# A nanobody interface with RadC

The target is the DNA repair protein RadC: MKTEKYYSKIGELPKNERPRELLFEHGPEYLSDQQLIAIMLGSGTRGNDVMKLSEAVLEIYQKNPVEIIEPDRFCDIDGLGAAKAAQLSAALEFARRRMMPSTKRISSPADAVPLLFHYASCRKEHFLCISLNGAHEVIAVRVVSIGTLNRTLVHPREVFTDPLADTANGIICAHNHPSGNTEPSREDIELTERLREAGILLGINLLDHLIISETGYYSFLENGLL

The starting nanobody, numbered sequentially along its chain: QVQLVESGGGLVQSGDSLRLSCTASGRVSTLYSMGWYRQAPGKRRELVADIKRGGSTNYADSVKGRFTISRDNTKDTVYLQMNSLKPEDTAVYYCNAKAYFDRERYWGKGTQVTVSS

This is the structural model for those sequences.
């Protein structure tokens, strides 16, 4: 891979690997979050290709609460100027207006699944946490970890750190299986029990654990495992 | 917000069978568990059986092998098939439902089951 450049590197990818070409060929759900951000940014800047800028944007979401829309939050990224920050902010605000309200009340797994929809088809496992207040209204939806996970590495401190800061009353955890199979593994069951126990100690109830797919979900509570 | 209506109780002979049903109305989508409790005169109300939305069942030891709980989600109805009834099964049988998050338990008015020797 060449490291010297001054402009966007998307043109250096094979045509069938360029984000826009992949989107037209396979649809938006086929793309990674980084590739989607790359399309929204359009191009790189001098010294920073669009894929590198996209990775930096994605990293902000991994470090901070979801729903970062304010353009000032992107201005700390080297090589991302006011125009591109405005493009991102506008796109994200438009999408937010078309999606579920942030104050959605959750009364059943069916209410929670739409908040997690875009993770259901991901090729990598995403472990997610929904924080809820005492009225069971959504405070935040967060990605806790990404990748094929050793369940012993998803530690309660990683799951509960942000819900504690939210003063959450409860959480719903969730993940997808890249295969689309919603049956829980033994590791999923063991992790759920550890999280339930931690939640009791912290005063933040684990209300359910959902395994999601494009066609349905598995609820630990509905199946007697929680 | 949820109402439970039982039916199917009555007087039967020892060894007979009886089928109870319970239909839920109202905010039934919030229910994750439905089942049956019973209370004999002078005794505490006790679990008989329950069934979760995902199909998982739980039975009291005293009825295992004799009673079967089932659920028809299209009618929001649970059934208790009671076989090989004994006089000690005599009780008022109450339908019970548990909501996902509100921790409320909903109760029917109960239906009398009497098993004569």
């Amino acid at each position: 891979m060449k490291t010297e450049k001054y402009y966007s590197k998307i043109g250096e990818l094979p045509k069938n690997e360029r984000p826009r070409e992949l989107l037209f060929e396979h649809g938006p759900e086929y793309l990674s979050d980084q590739q989607l951000i790359a399309i929204m940014l359009g191009s790189g800047t001098r010294g920073n290709d669009v894929m590198k800028l996209s990775e930096a944007v994605l990293e902000i979401y991994q470090k901070n609460p979801v729903e970062i829309i304010e353009p000032d939050r992107f201005c700390d990224i080297d090589g991302l100027g006011a125009a591109k920050a405005a493009q991102l902010s506008a796109a994200l605000e438009f999408a937010r207006r078309r999606m579920m309200p942030s104050t959605k009340r959750i009364s059943s797994p069916a209410d929670a699944v739409p908040l997690l929809f875009h993770y259901a088809s991901c090729r990598k496992e995403h472990f997610l946490c929904i924080s809820l207040n005492g009225a069971h209204e959504v405070i935040a939806v967060r990605v806790v970890s990404i990748g094929t996970l050793n369940r012993t590495l998803v530690h309660p401190r990683e799951v509960f750190t942000d819900p504690l800061a939210d003063t959450a009353n409860g959480i719903i955890c969730a993940h997808n299986h890249p295969s689309g199979n919603t049956e829980p593994s033994r590791e999923d069951i063991e992790l759920t029990e550890r999280l339930r126990e931690a939640g009791i100690l912290l005063g933040i109830n684990l209300l359910d654990h959902l395994i999601i797919s494009e066609t349905g979900y598995y609820s630990f509570l509905e199946n007697g495992l929680l | 917000q949820v109402q439970l209506v039982e039916s199917g109780g009555g007087l039967v002979q020892s060894g007979d069978s009886l089928r109870l049903s319970c239909t839920a109305s109202g905010r039934v989508s919030t229910l994750y568990s439905m089942g049956w409790y019973r209370q004999a005169p002078g005794k505490r109300r006790e679990l008989v059986a329950d069934i979760k939305r995902g199909g998982s069942t739980n039975y009291a030891d005293s009825v295992k092998g004799r009673f079967t709980i089932s659920r028809d989600n299209t009618k929001d109805t649970v059934y208790l098939q009671m076989n090989s009834l004994k006089p000690e099964d005599t009780a008022v049988y109450y339908c019970n439902a548990k909501a996902y998050f509100d921790r409320e338990r909903y109760w029917g008015k109960g239906t009398q089951v009497t098993v004569s020797s």

Every structure here is computed, and every effect on binding is a prediction rather than a measurement.

## CDR1 at the target's S107 and L221

The first candidate changes R to T at position 27, where the binder's arginine hydrogen-bonds to S107 in a target loop. Predicted binding is much weaker. The model finds no dependable placement for the nanobody, perhaps because threonine is too short to reach the serine. The starting design remains the current lead.

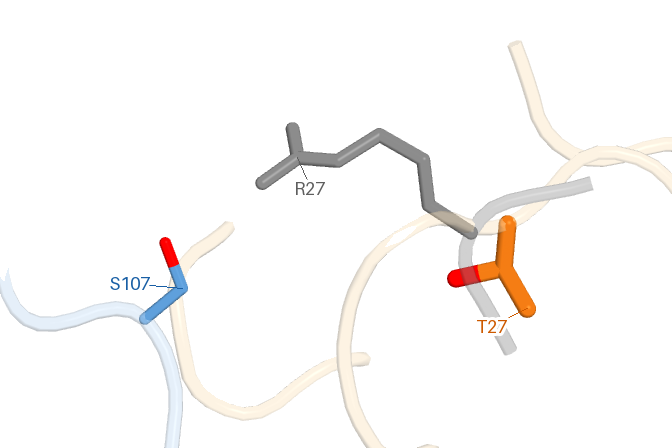
R to T at position 27 is overlaid on the earlier pose near target S107, with the old side chain gray, the new one orange and target residues blue. In every panel, a dashed line is a polar contact in that particular model; the discussion ignores those that don't recur across predictions.

Also in CDR1, Y32 rests against the target's helical L221, and the next candidate changes Y to D at position 32. It is a poorer predicted binder, and its pose is uncertain. A small, charged carboxylate is probably a poor substitute for an aromatic ring beside a leucine.

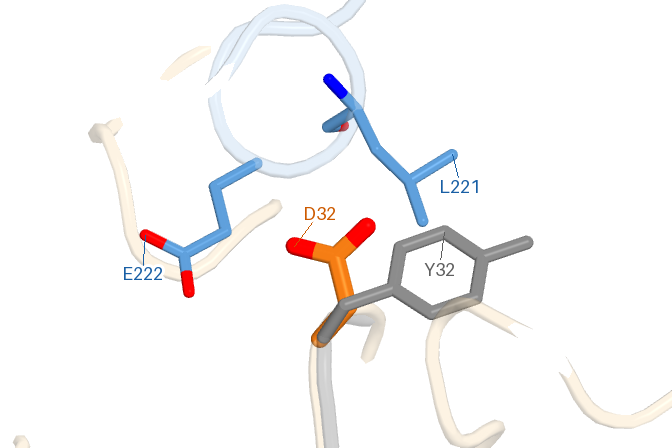
Y to D at position 32 is overlaid on the earlier pose, with target L221 and E222.

## The contact residues of CDR2 and CDR3

Four mutations come together: K to R at position 52, S to R at position 56, Y to F at position 100 and F to M at position 101. In CDR2, K52 and S56 touch the target's G224 and N223, respectively. In CDR3, Y100 lies against target S107, S108, P109, D208 and L221 and hydrogen-bonds to D208, while F101 meets I106, S107, H136, I172 and L207. By the model, this candidate is far less likely to bind. No reliable pose emerges, and the loss cannot be assigned to any one mutation.

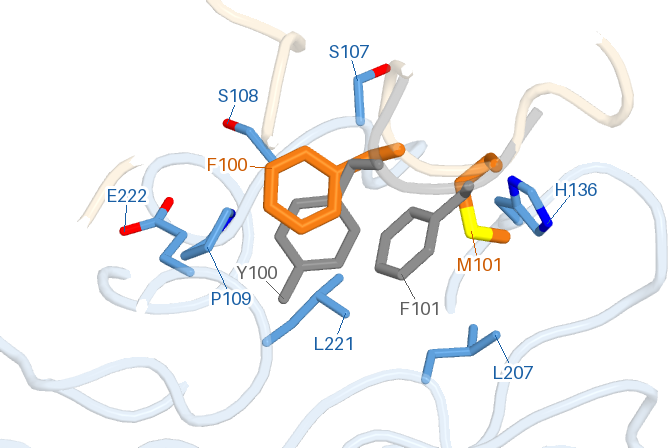
Y to F at position 100 and F to M at position 101 are overlaid on the earlier pose, with target S107, S108, P109, H136, L207, L221 and E222.

A single mutation, Y to W at position 100, replaces the tyrosine that bonds to the target's D208. Predicted binding is essentially unchanged. Tryptophan covers the same target residues without that hydrogen bond, suggesting that a broad aromatic face can be enough here. The current lead keeps its tyrosine.

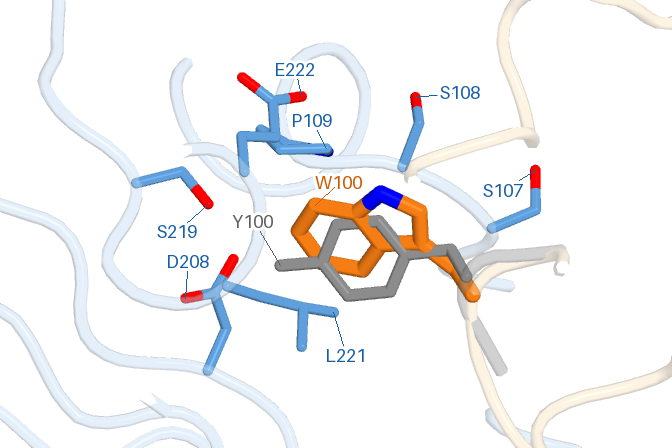
Y to W at position 100 is shown with target S107, S108, P109, D208, S219, L221 and E222.

Back in CDR2, a candidate changes K to Y at position 52, where lysine touches the target's G224. It is expected to be a stronger binder. The tyrosine contacts E222 as well as G224, and the binder's S56 gains a hydrogen bond to the backbone of target N223. A flat ring may settle over this helix end better than a flexible lysine does. This candidate becomes the current lead.

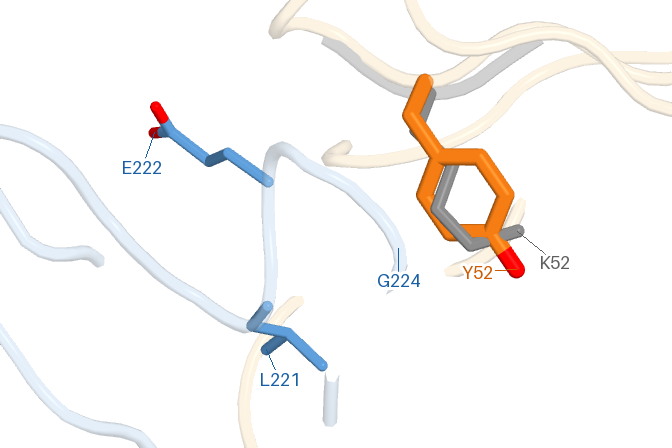
K to Y at position 52 is shown with target L221, E222 and G224.

## The flanks of CDR3

The mutation E to D at position 104 shortens a side chain that has no lasting contact with the target. The modelled interface is about as good as before, and the current lead stands. Aspartate also stays clear of the target. Elsewhere, the binder's Y32 gains contact with target E222, while its D102 loses a hydrogen bond to target H136.

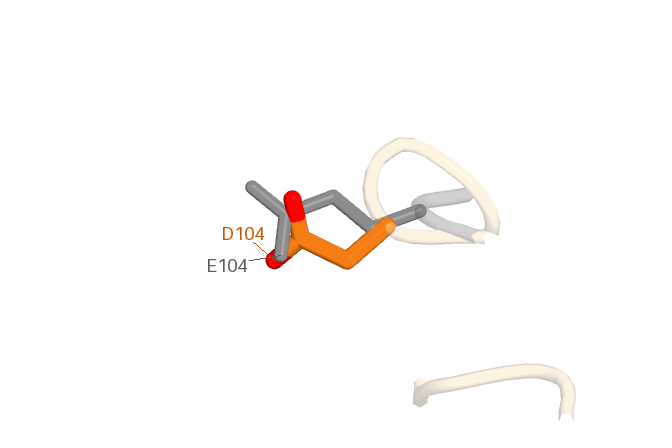
E to D at position 104 is shown, with no target residue near enough to draw.

The binder's K98 likewise lies outside the interface, and the next candidate changes K to R at position 98. The result is a better predicted binder and becomes the current lead. Arginine makes no persistent target contact either, and the binder's F101 and D102 lose their contacts with target H136. These changes do not explain the gain, though an indirect effect on the shape of CDR3 is possible.

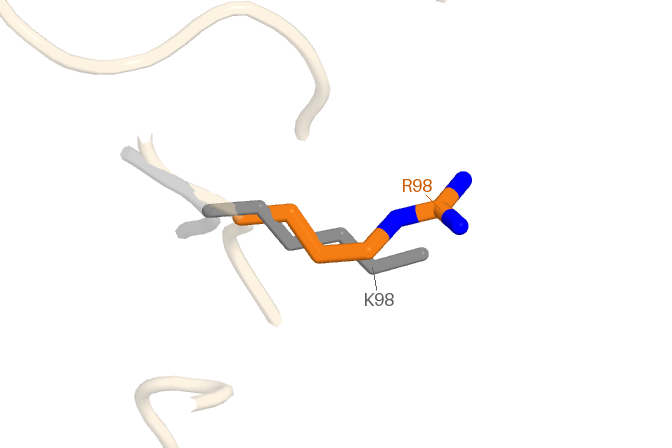
K to R at position 98 is shown, with no target residue near enough to draw.

## CDR2 at the target's E222

The binder's G54 forms a main-chain hydrogen bond with the backbone of target E222. With G to Y at position 54, the modelled interface deteriorates sharply. The nanobody no longer has a well-defined pose. Glycine allows close approach and backbone angles that other residues disfavor, and tyrosine may take away both.

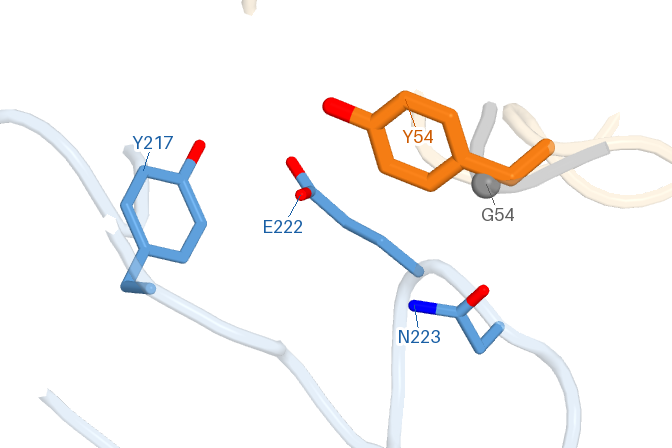
G to Y at position 54 is shown with target Y217, E222 and N223.

Next door, R53 leans on the same target glutamate, and a candidate changes R to N at position 53. It is expected to be a weaker binder, so arginine stays. Asparagine still touches E222 and bonds to it backbone to backbone, but the binder's F101 loses contact with target L221. Removing a long, positive side chain beside an acidic residue may account for the decline.

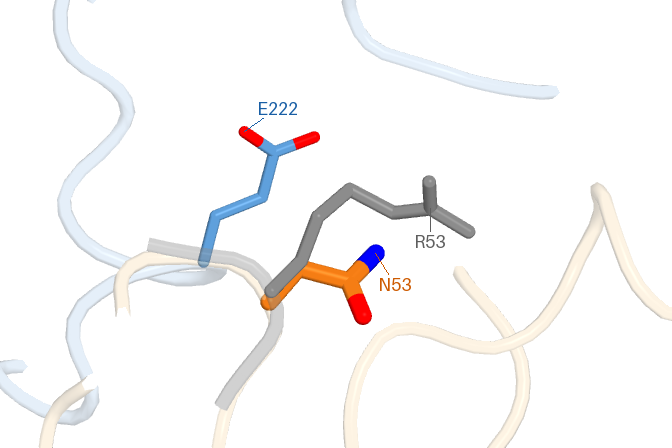
R to N at position 53 is shown with target E222.

## CDR3 and its neighboring loops

In the current lead, D102 has no regular partner on the target. Changing D to S at position 102 leaves predicted binding about level, and the mutation is not kept. Serine only grazes target H136. The binder's F101 gains contact with target P109, I172 and D208, while its Y52 loses contact with N223, so contacts are rearranged without a net benefit.

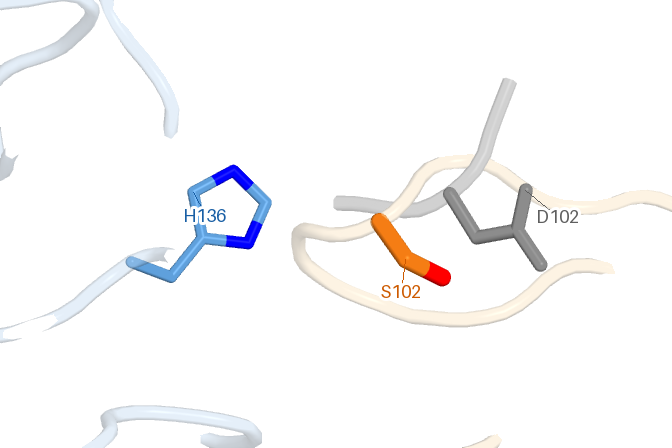
D to S at position 102 is shown with target H136.

The next candidate combines Y to G at position 32, Y to R at position 52, G to P at position 54 and F to L at position 101. In the current lead, Y32 touches target L221, Y52 spans E222 to G224, G54 bonds to the E222 backbone, and F101 lies against S107, S108, L207 and L221. The combination is a far poorer predicted binder.

The pose shifts, and G32 makes no sustained target contact. R52 bonds to the backbone of target L221, and L101 meets I106, H136, I172 and L207. P54, lacking an amide hydrogen, touches E222 and N223 without the former backbone bond. The binder's S56 also loses its bond to N223, and Y100 trades its hydrogen bond to E222 for one to D208. Disturbed CDR2 backbone bonding is a plausible cause, but no mutation is isolated.

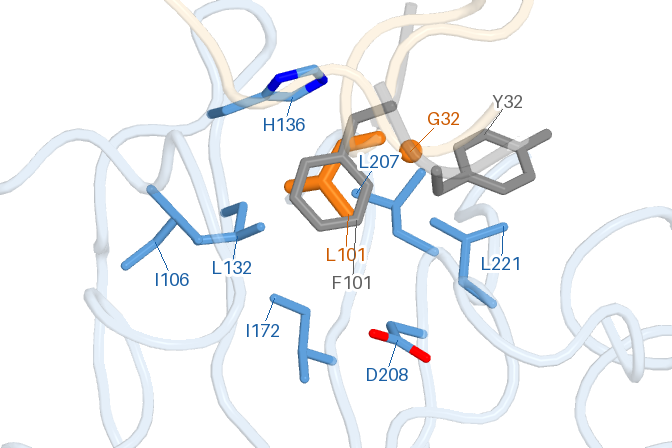
F to L at position 101 and Y to G at position 32 are shown with target I106, L132, H136, I172, L207, D208 and L221.

Another candidate alters CDR1 and CDR3 residues that have no consistent target contact: T to L at position 30, L to I at position 31, A to I at position 99 and E to D at position 104. The modelled interface improves, and all four pass into the current lead. Only L30 reaches the target, resting against S107, while the binder's Y100 loses contact with L221. The added contact or altered loop packing may help, but the credit belongs to the group. The mutation at position 104 made little difference when tried alone.

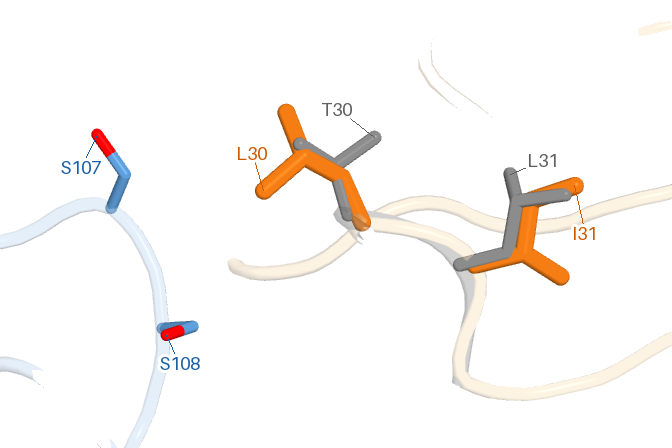
T to L at position 30 and L to I at position 31 are shown with target S107 and S108.

F101 still bridges the target's S107, S108, L207 and L221 when a candidate changes F to T at position 101. The model rates it much less likely to bind. Threonine touches S107 and H136 and hydrogen-bonds to H136 through the backbone, but reaches neither leucine. The binder's Y100 also moves from target E222 toward S107 and D208. The new polar contact apparently cannot replace the ring's hydrophobic coverage.

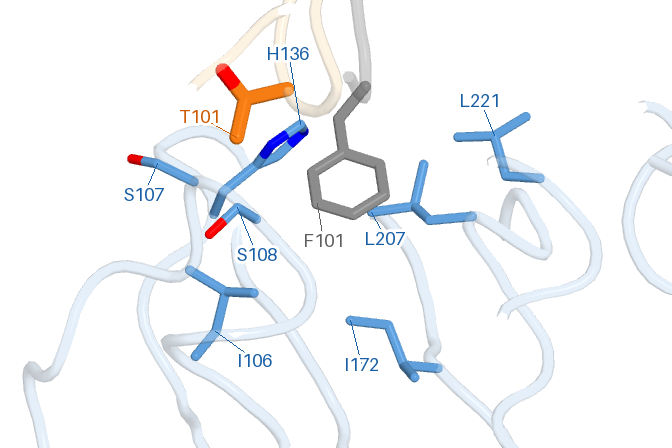
F to T at position 101 is shown with target I106, S107, S108, H136, I172, L207 and L221.

## The target's E222 helix and S107 loop

The binder's Y52 covers target E222, N223 and G224, and the next mutation is Y to V at position 52. Predicted binding is far weaker, and the model cannot settle on a pose. Short, branched valine probably lacks the reach that both tyrosine and the original lysine provide, so hydrophobicity alone seems insufficient.

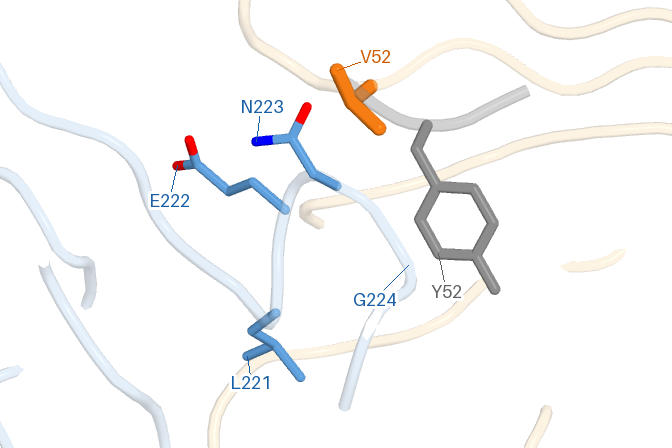
Y to V at position 52 is shown with target L221, E222, N223 and G224.

In the current lead, R53 both touches target E222 and shares a backbone hydrogen bond with it. Changing R to F at position 53 gives a poorer predicted binder. Phenylalanine keeps the contact but not the bond. The binder's Y100 lets go of E222 and meets S107, while L30 exchanges its packing against S107 for a backbone bond and also touches E222. As with asparagine, the missing positive charge may matter.

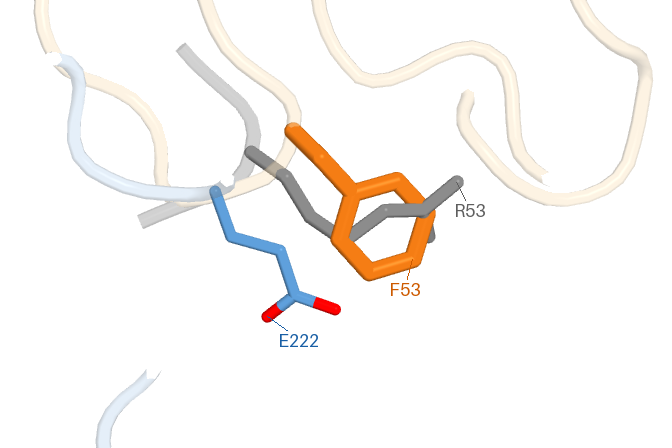
R to F at position 53 is shown with target E222.

A candidate changes F to Q at position 101, replacing the ring that contacts the target's S107, S108, L207 and L221. It is expected to be a much weaker binder. Glutamine hydrogen-bonds to S107 and touches H136, and the binder's Y100 picks up contacts with S107 and L221. Yet glutamine, like threonine, misses both leucines, which again points to a need for nonpolar bulk.

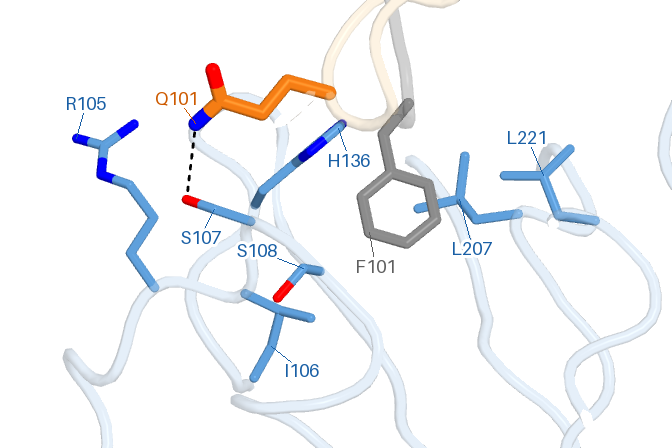
F to Q at position 101 is shown with target R105, I106, S107, S108, H136, L207 and L221.

## The whole interface

The best design is the current lead, which carries L30, I31, Y52, R98, I99 and D104. It is a far better predicted binder than the starting nanobody, and its interface is modelled with confidence.

Its sequence is: QVQLVESGGGLVQSGDSLRLSCTASGRVSLIYSMGWYRQAPGKRRELVADIYRGGSTNYADSVKGRFTISRDNTKDTVYLQMNSLKPEDTAVYYCNARIYFDRDRYWGKGTQVTVSS

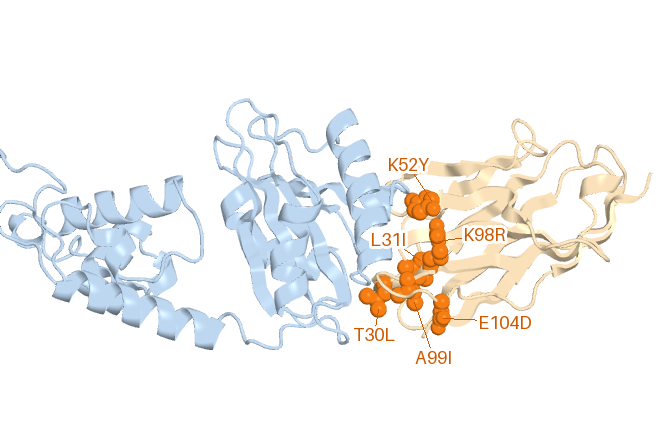
The final complex shows the target in pale blue and the binder in pale orange, with side chains that differ from the start as orange spheres.

The predictions favor a binder that holds two neighboring regions of RadC. Along target E222 to G224, CDR2 does best with a broad tyrosine at position 52, a positively charged arginine at 53 and glycine at 54. Positions 53 and 54 bond to the E222 backbone, and S56 bonds to that of N223.

Across the target's S107 to P109, L207 and L221, the predictions favor aromatic residues in CDR3: tyrosine or tryptophan at position 100 and phenylalanine at 101. CDR1 adds Y32 against L221 and L30 against S107, and R27, which bonds to S107 in the starting design, is worth retaining. Arginine is preferred to lysine at 98 for reasons the contacts leave open, while positions 102 and 104 tolerate the modest changes tried.

The predictions argue against a short side chain at binder position 27 or 52, aspartate at 32, a neutral replacement at 53 and bulk at 54. They also disfavor a polar residue at 101, even one that adds a hydrogen bond.